The target was a DUF4258 domain-containing protein from Actinomycetes.

Target sequence: MRIHLGLVTATPSVERKLRSKHRGLTLADVRAAIQWPAVCASAWDDHPEYGRRLMAIGNDGRGEIVCYLTPIPYWDEDADTWALRTAWRL

Starting nanobody, numbered sequentially along the chain: EVQLQESGGGLVQAGGSLRLSCAASGSISSYDIMGWYRQAPGKQREVVAVILITGKELYVDSVKGRFTISRDNAKNTVYLQMNSLKPEDTAVYYCNVRTIGLGGLAEWGKGTLVTVSS

Structure prediction before any mutation:
Amino acid sequence: MRIHLGLVTATPSVERKLRSKHRGLTLADVRAAIQWPAVCASAWDDHPEYGRRLMAIGNDGRGEIVCYLTPIPYWDEDADTWALRTAWRL
Amino acid sequence: EVQLQESGGGLVQAGGSLRLSCAASGSISSYDIMGWYRQAPGKQREVVAVILITGKELYVDSVKGRFTISRDNAKNTVYLQMNSLKPEDTAVYYCNVRTIGLGGLAEWGKGTLVTVSS
């Protein structure tokens, strides 16, 4: 399969944003919802200013989490490693 | 609150097709995400496909290119077109609607059984 979220990473800045502005959401919560072997639904999202991002929805056992990610490196749609850009708990 | 009723499940040969319908008892326009989930015997319920109120469709990789989610707001109905069915698609399929944000309202249907024989 072309989309494999083998490792989801986040910068300290992204982690702080999730904690402070997204109701205490953590990278661990996101990984539980979308990082392999978790099952998540996904689609590419083309934004005119931010470019192409993967949108993913999964469940961490407490509920649904929506994420936007970019591959590392950003041009490699077959990447195993992905950078979390933002996420919300539903 | 709405109530959801799934239909269209049944027994089908591998390679065949089914169309699931999820009829809501009222307007679905107040819900942000509508979706299909499935649960195979002895396994946890897992997402299959979701459609956002914007029309954006998301799929689990195992069904991409084979399944299509859609909705008809005039009929308050969500559909799942399932093509090229495989035995591993055998499960009870559940419809769900929910809001985005604050631990939002979610409604679940009672499920419809899909059995795919080899």

All structures and binding effects described here were estimated by computation, and only experiment could confirm them.

The first candidate carried leucine in place of the binder's Glu57, in CDR2, and asparagine in place of Thr99, in CDR3. The glutamate had only grazed the target's Ala43, and the threonine had no consistent partner. According to the model, the pair likely diminished binding relative to the starting design, which remained the parent. The candidate could not be placed reliably on the target, and the sparse original contacts did not explain why.

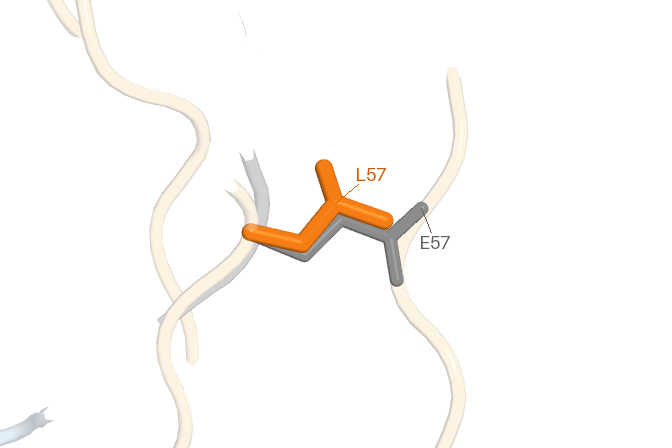
Leucine in place of Glu57, laid onto the parent's pose, with the old side chain gray, the new one orange and no target residue (blue in close-ups) near enough to be drawn. Throughout, dashed lines are the polar contacts of just the one model drawn; the description keeps to bonds found in a majority of the models.

The next had arginine in place of Leu58 (CDR2) and tyrosine in place of Gly101 (CDR3). The glycine made no lasting contact, whereas the leucine rested against the target's Ala41, Ser42, Ala43, Met55 and Ile57. With these substitutions, predicted affinity fell steeply, and the parent was kept. No dependable pose emerged. Burying a charge in this largely nonpolar strand surface would be costly, although the tyrosine may have contributed.

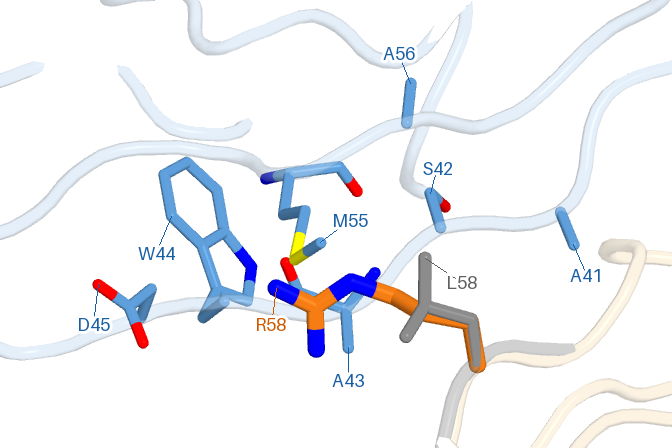
Arginine in place of Leu58, laid onto the parent's pose, near the target's Ala41, Ser42, Ala43 and Met55.

Methionine in place of the same Leu58 was then paired with tyrosine in place of Gly104, a CDR3 residue without a steady partner. The computed verdict was weakened binding, and neither was retained. The pose was again uncertain. Since methionine is also hydrophobic, the patch may have required leucine's branched shape, or the loop may have needed its flexible glycine.

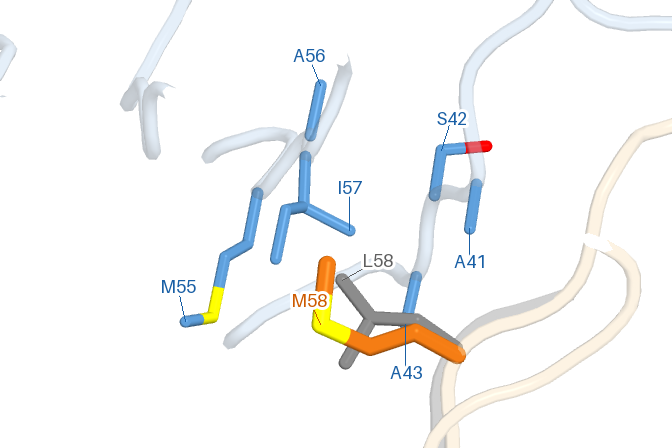
Methionine in place of Leu58, among the target's Ala41, Ser42, Ala43, Met55 and Ile57.

Another candidate combined leucine in place of Lys56 (CDR2) with asparagine in place of Leu102 (CDR3). The lysine had formed a salt bridge with the target's Asp45 and a hydrogen bond to its Trp44 backbone, while Leu102 lay against the target's Arg23. Set against the parent, this variant was a stronger predicted binder, and it became the new parent. Leu56 leaned on the target's Ala43 and Asp45, and Asn102 found no regular partner. Exposed salt bridges often contribute little, so nonpolar contact may have served this strand better, though the substitutions were not tested separately.

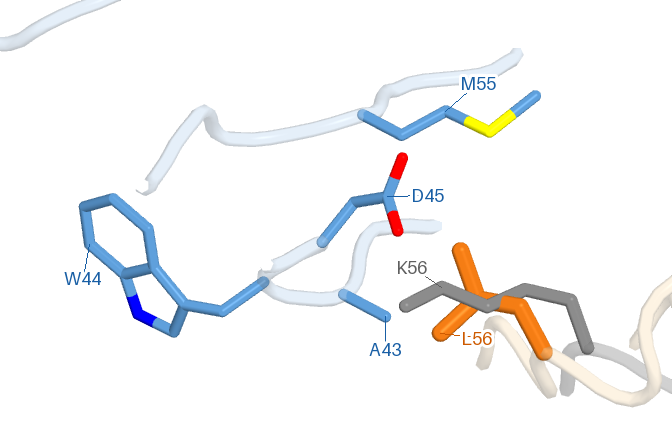
Leucine in place of Lys56, beside the target's Ala43, Trp44, Asp45 and Met55.

Aspartate was next introduced in place of both Gly101 and Asn102 in the binder, neither of which held a steady contact. It seemed from the computation that this left affinity much lower, so the parent stood. The model offered no trustworthy pose. Adjacent negative charges may have disturbed CDR3 or been costly to strip of water, but no lost contact accounted for the result.

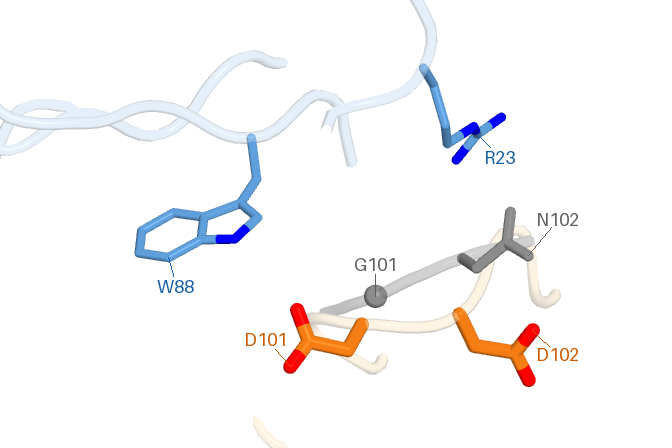
Aspartates in place of Gly101 and Asn102, laid onto the parent's pose, near the target's Arg23 and Trp88.

In CDR2, isoleucine in place of Leu56 was combined with leucine in place of Glu57. Leu56 had lain against the target's Ala43 and Asp45, and Glu57 had brushed its Ser42 and Ala43. For this variant, predicted binding deteriorated sharply, and it was discarded. Its placement was unresolved. Isoleucine branches closer to the backbone than leucine and may have fitted poorly, although the change at position 57 could not be excluded.

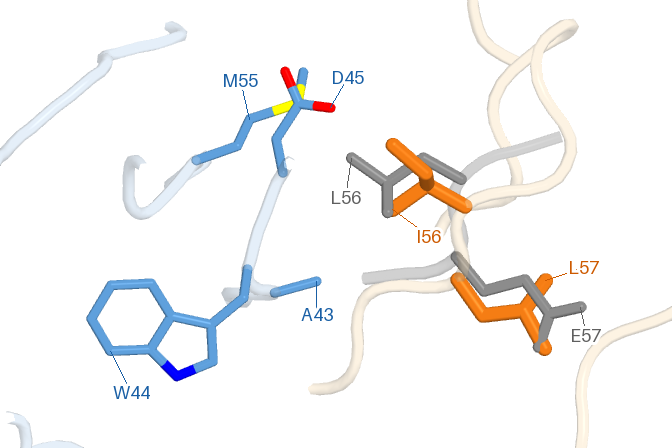
Isoleucine in place of Leu56 and leucine in place of Glu57, with the target's Ala43, Trp44, Asp45 and Met55.

A further CDR2 candidate had alanine in place of Leu52, which contacted the target's Met55, and leucine in place of Tyr59, whose backbone was hydrogen-bonded to that of the target's Ser42. The model indicated that the pair likely reduced binding, and the parent was unchanged. The binder adopted a different pose, with Ala52 just reaching the target's Asp45 and Leu59 disengaged. Alanine was perhaps too short to cover the methionine.

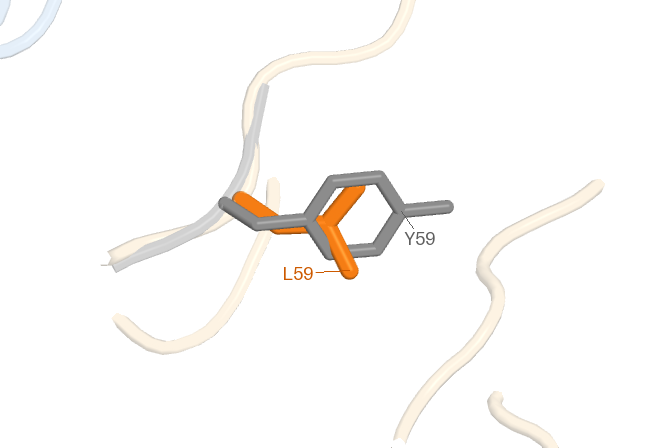
Leucine in place of Tyr59, with the old binder laid onto the new pose and no target residue near enough to be drawn.

Leucine in place of Ile33 (CDR1) was then tried with lysine in place of Gly101. The isoleucine had touched the target's Leu90, while the glycine lacked a stable partner. With these substitutions, computed affinity rose, and both were carried forward. Lys101 lay against the target's Trp88, and Leu33 lightly touched its Met55, Ile57 and Leu90; the binder's Lys64 lost its hydrogen bond to the target's Ser42. Lysine's long aliphatic stem and positive tip both suit an aromatic ring, a plausible but unisolated source of the gain.

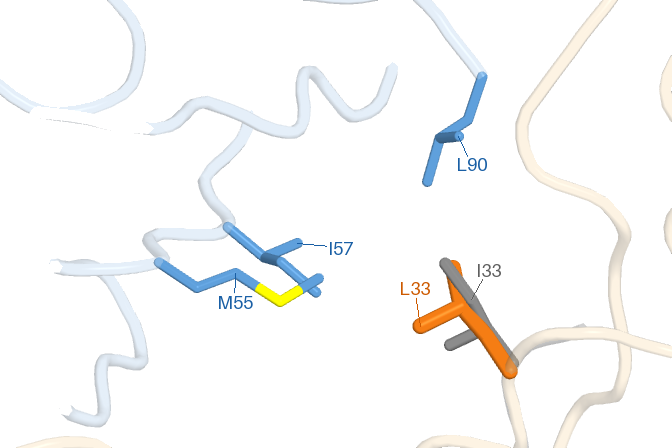
Leucine in place of Ile33, near the target's Met55, Ile57 and Leu90.

The following candidate had alanine in place of both Val50 and Tyr59 in CDR2. The valine had pressed against the target's Ile57, and the tyrosine made the backbone bond to its Ser42. Predicted binding was judged essentially unchanged, and the parent was retained. Ala59 preserved that bond, which requires no particular side chain, while Ala50 scarcely reached the isoleucine. A new hydrogen bond from the backbone of the binder's Gly103 to the target's Arg23 may have offset the reduced packing.

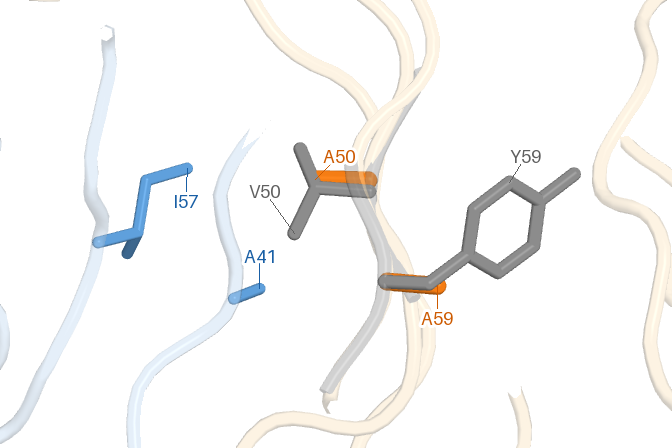
Alanines in place of Tyr59 and Val50, with the target's Ala41 and Ile57.

Threonine in place of Leu52 came next, with proline in place of Gly103 (CDR3). The leucine had contacted the target's Met55, and the glycine had skimmed its Arg23. Compared with the parent, the variant was modelled as a stronger binder and succeeded it. Thr52 kept the methionine contact, and Pro103 settled against the target's Arg23 and Leu90, although the binder's Ile100 left Leu90. Proline may have helped by adding nonpolar surface and stiffening a glycine-rich loop, but its share was not separable.

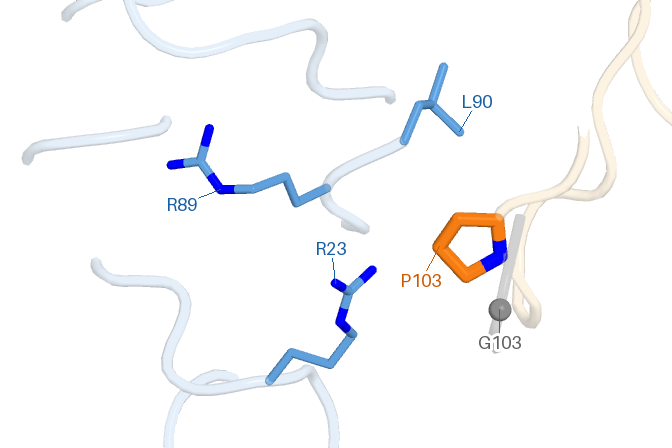
Proline in place of Gly103, beside the target's Arg23, Arg89 and Leu90.

Within CDR3, valine in place of Ile100 was combined with tyrosine in place of Pro103. The isoleucine had covered the target's Val66 and Trp88, and the proline its Arg23 and Leu90. The modelling suggested that this left affinity far lower, and neither was adopted. The pose shifted, bringing Val100 against the target's Tyr50 and Trp88, and Tyr103 against its Lys17, His22 and Thr86. A bulky ring and the loss of proline's constraint may have pulled the loop from its seat.

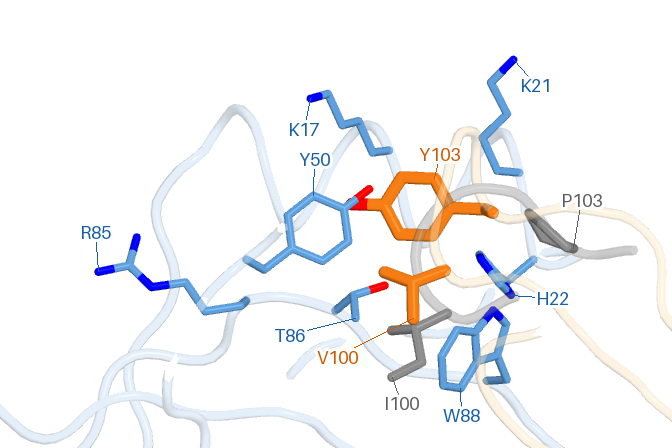
Tyrosine in place of Pro103 and valine in place of Ile100, with the old binder laid onto the new pose, near the target's Lys17, His22, Tyr50, Thr86 and Trp88.

Leucine in place of Glu57 and asparagine in place of Thr99 were then applied to the current parent. Here the glutamate grazed the target's Ser42 and Ala43, and the threonine its Leu90. For this variant, predicted binding improved greatly, and it became the parent. Both new residues remained just as peripheral, but the binder's framework Gln44 gained hydrogen bonds to the backbone and side chain of the target's Asn59. The effect was presumably indirect. Because the same pair had been unfavorable in the starting design, its value evidently depended on the substitutions accumulated since.

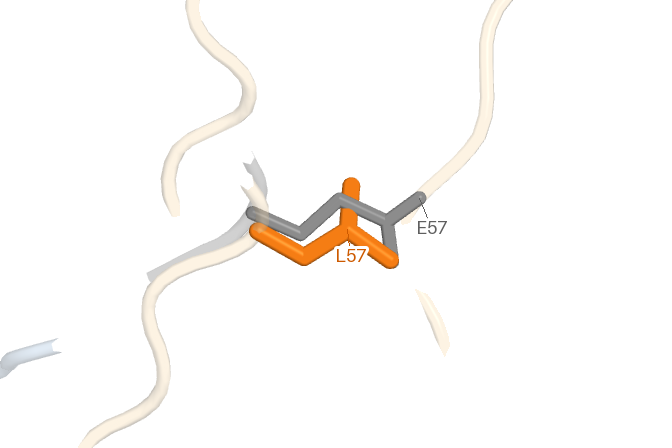
Leucine in place of Glu57, with no target residue close enough to be drawn.

The next candidate bore tryptophan in place of Leu58 and asparagine in place of Arg98 (CDR3). The leucine occupied its nonpolar strand patch, while the arginine formed a salt bridge with the target's Glu64 and touched its Leu90. By the model's account, the pair likely diminished binding, and it was set aside. In a different pose, Trp58 met the target's Ile57 and Glu64, and Asn98 its Trp88. The indole was probably too large for the patch, and asparagine could not replace the charge pairing.

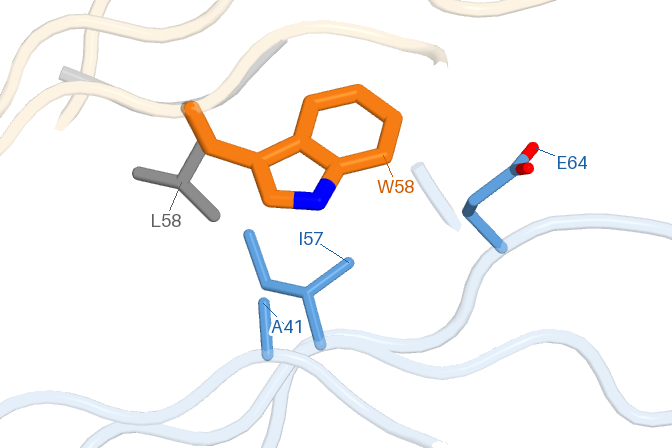
Tryptophan in place of Leu58, with the old binder laid onto the new pose, near the target's Ala41, Ile57 and Glu64.

Proline in place of Leu56 was paired with threonine in place of that same Arg98. The leucine had spanned the target's Ala43, Trp44 and Asp45. With these substitutions, expected affinity fell, and the parent remained. The binder shifted, leaving Pro56 without a partner, while Thr98 hydrogen-bonded to the target's Trp88 and touched its Leu90. These contacts apparently did not compensate for losing the strand packing and the arginine's salt bridge.

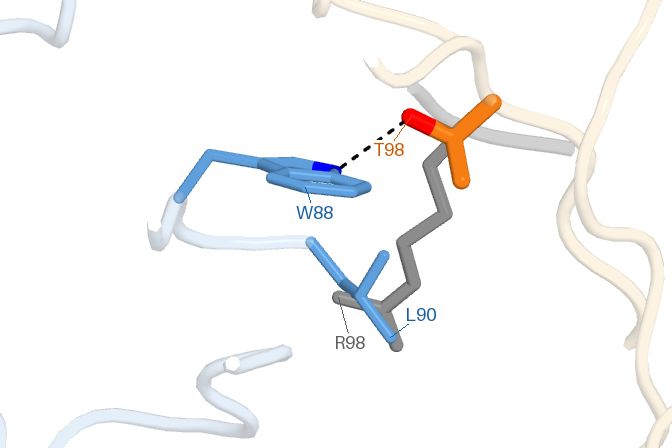
Threonine in place of Arg98, with the old binder laid onto the new pose, beside the target's Trp88 and Leu90.

Histidine in place of Arg98 was tested with tryptophan in place of Ile100, altering the binder's partners for the target's Glu64 and Leu90 and for its Val66 and Trp88, respectively. The predicted result was weaker binding, and the parent was kept. His98 lay against the target's Trp88 and Leu90, and Trp100 touched Trp88 and bonded to it through the backbone. Shorter and mostly neutral, histidine probably could not stand in for arginine, and the binder's Glu46 and Val47 also lost contacts.

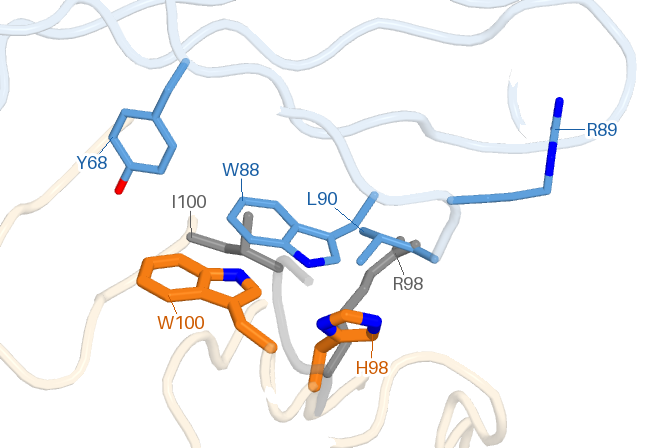
Tryptophan in place of Ile100 and histidine in place of Arg98, with the old binder laid onto the new pose, near the target's Tyr68, Trp88, Arg89 and Leu90.

Another candidate had phenylalanine in place of Tyr59, which by now only brushed the target's Cys40, Ala41 and Ser42, and tryptophan in place of Lys101, which rested on its Trp88. Against the parent, this variant was a weaker binder in the model and was not retained. Both residues kept the same partners, though the binder's Glu46 left the target's Val39. The contacts explained little, but lysine's charge or flexibility may have mattered.

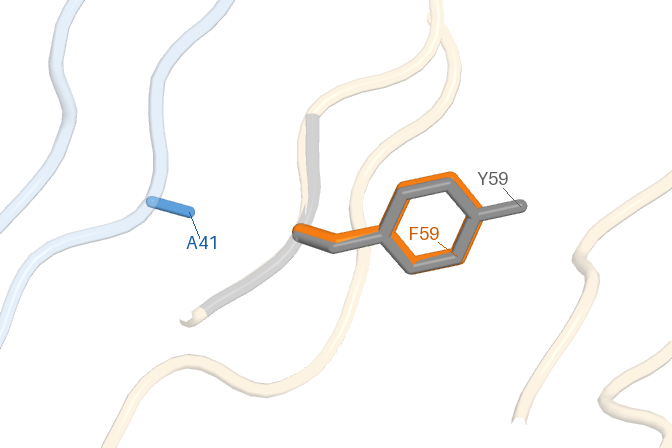
Phenylalanine in place of Tyr59, near the target's Ala41.

Tryptophan in place of Leu58, on the strand patch, was also combined with arginine in place of Lys101, beside the target's Trp88. The computation appeared to leave affinity much lower, and the parent stood. The pose changed, with Trp58 again at the target's Ile57 and Glu64, while Arg101 formed a salt bridge with its Glu49 and a hydrogen bond with its Tyr50. The same displacement in both Trp58 candidates pointed toward excessive bulk at that position.

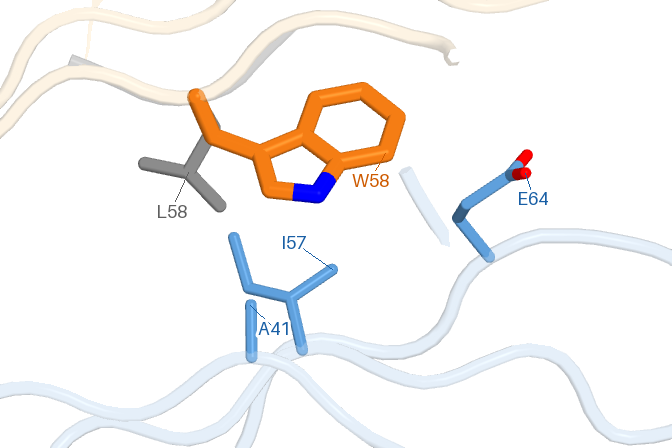
Tryptophan in place of Leu58, with the old binder laid onto the new pose, alongside the target's Ala41, Ile57 and Glu64.

Phenylalanine in place of the binder's Leu57, which skimmed the target's Ser42 and Ala43, was tried with asparagine in place of Arg98, the partner of its Glu64. For this variant, modelled binding probably deteriorated, and it was dropped. In a shifted pose, Phe57 only grazed the target's Ala43, and Asn98 hydrogen-bonded to its Trp88 and touched its Leu90. Like every replacement of Arg98, this one abandoned the glutamate, suggesting that the arginine helped hold the binder in register.

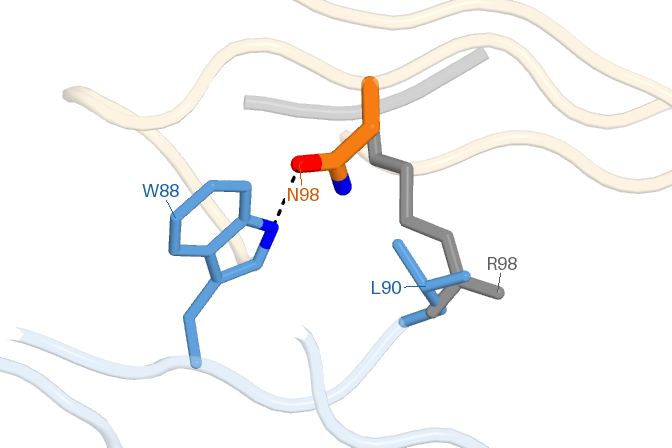
Asparagine in place of Arg98, with the old binder laid onto the new pose, near the target's Trp88 and Leu90.

Valine in place of Thr52 was combined with isoleucine in place of Leu57 in CDR2. The threonine had touched the target's Met55, and the leucine had brushed its Ser42 and Ala43. According to the model, the pair likely had little effect on binding, and the parent was retained. Val52 kept the methionine contact and Ile57 stayed peripheral. Valine closely matches threonine in shape, so the hydroxyl was probably dispensable.

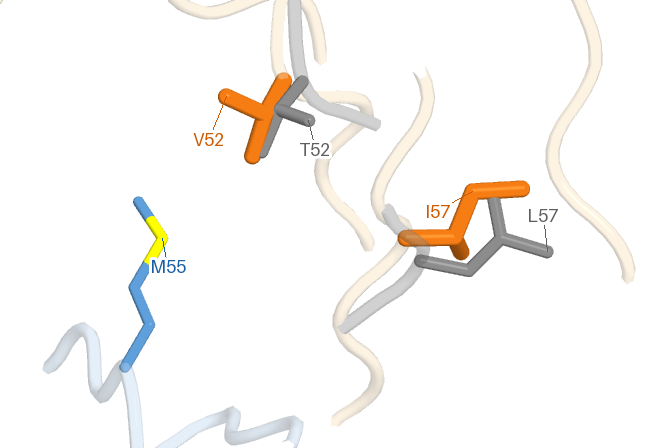
Valine in place of Thr52 and isoleucine in place of Leu57, with the target's Met55.

The best design overall was therefore the parent established when Leu57 and Asn99 were accepted, which also carried Leu33, Thr52, Leu56, Lys101, Asn102 and Pro103. It was predicted to bind far better than the starting nanobody, with a confidently modelled interface.

Final sequence: EVQLQESGGGLVQAGGSLRLSCAASGSISSYDLMGWYRQAPGKQREVVAVITITGLLLYVDSVKGRFTISRDNAKNTVYLQMNSLKPEDTAVYYCNVRNIKNPGLAEWGKGTLVTVSS

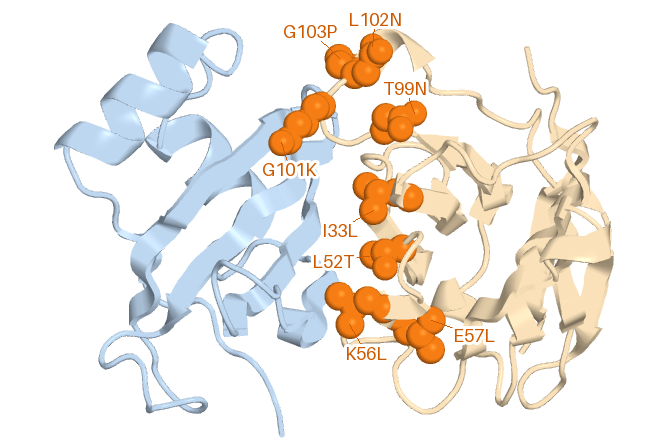
The final complex, with the target pale blue, the binder pale orange and the side chains that differ from the start shown as orange spheres.

Taken together, the predictions favored a binder that covered the target's strands with moderately sized, mostly nonpolar side chains. Leucine was preferred at binder position 58, over the target's Ala41 to Ala43, Met55 and Ile57, and at position 56, along its Ala43 to Asp45. Threonine or valine at 52 sufficed against the target's Met55. In CDR3, the favored residues were arginine at 98 for the target's Glu64, isoleucine at 100 for its Val66 and Trp88, lysine at 101 against Trp88, and proline at 103 against its Arg23. Leu33 met the target's Leu90, and the framework contributed through Gln44 with the target's Asn59, Arg45 with its Glu64, and Val47 and Val60 along its Val39 to Ala41. Leu57 and Asn99 were favored only in the later background, despite little direct contact.

The predictions disfavored replacing the binder's Leu58 or Arg98, placing aspartates together at 101 and 102, and introducing large aromatic residues into CDR3. Because substitutions were always made in pairs, these preferences were inferences, best supported at positions 58 and 98, where several different replacements all accompanied weaker predicted binding.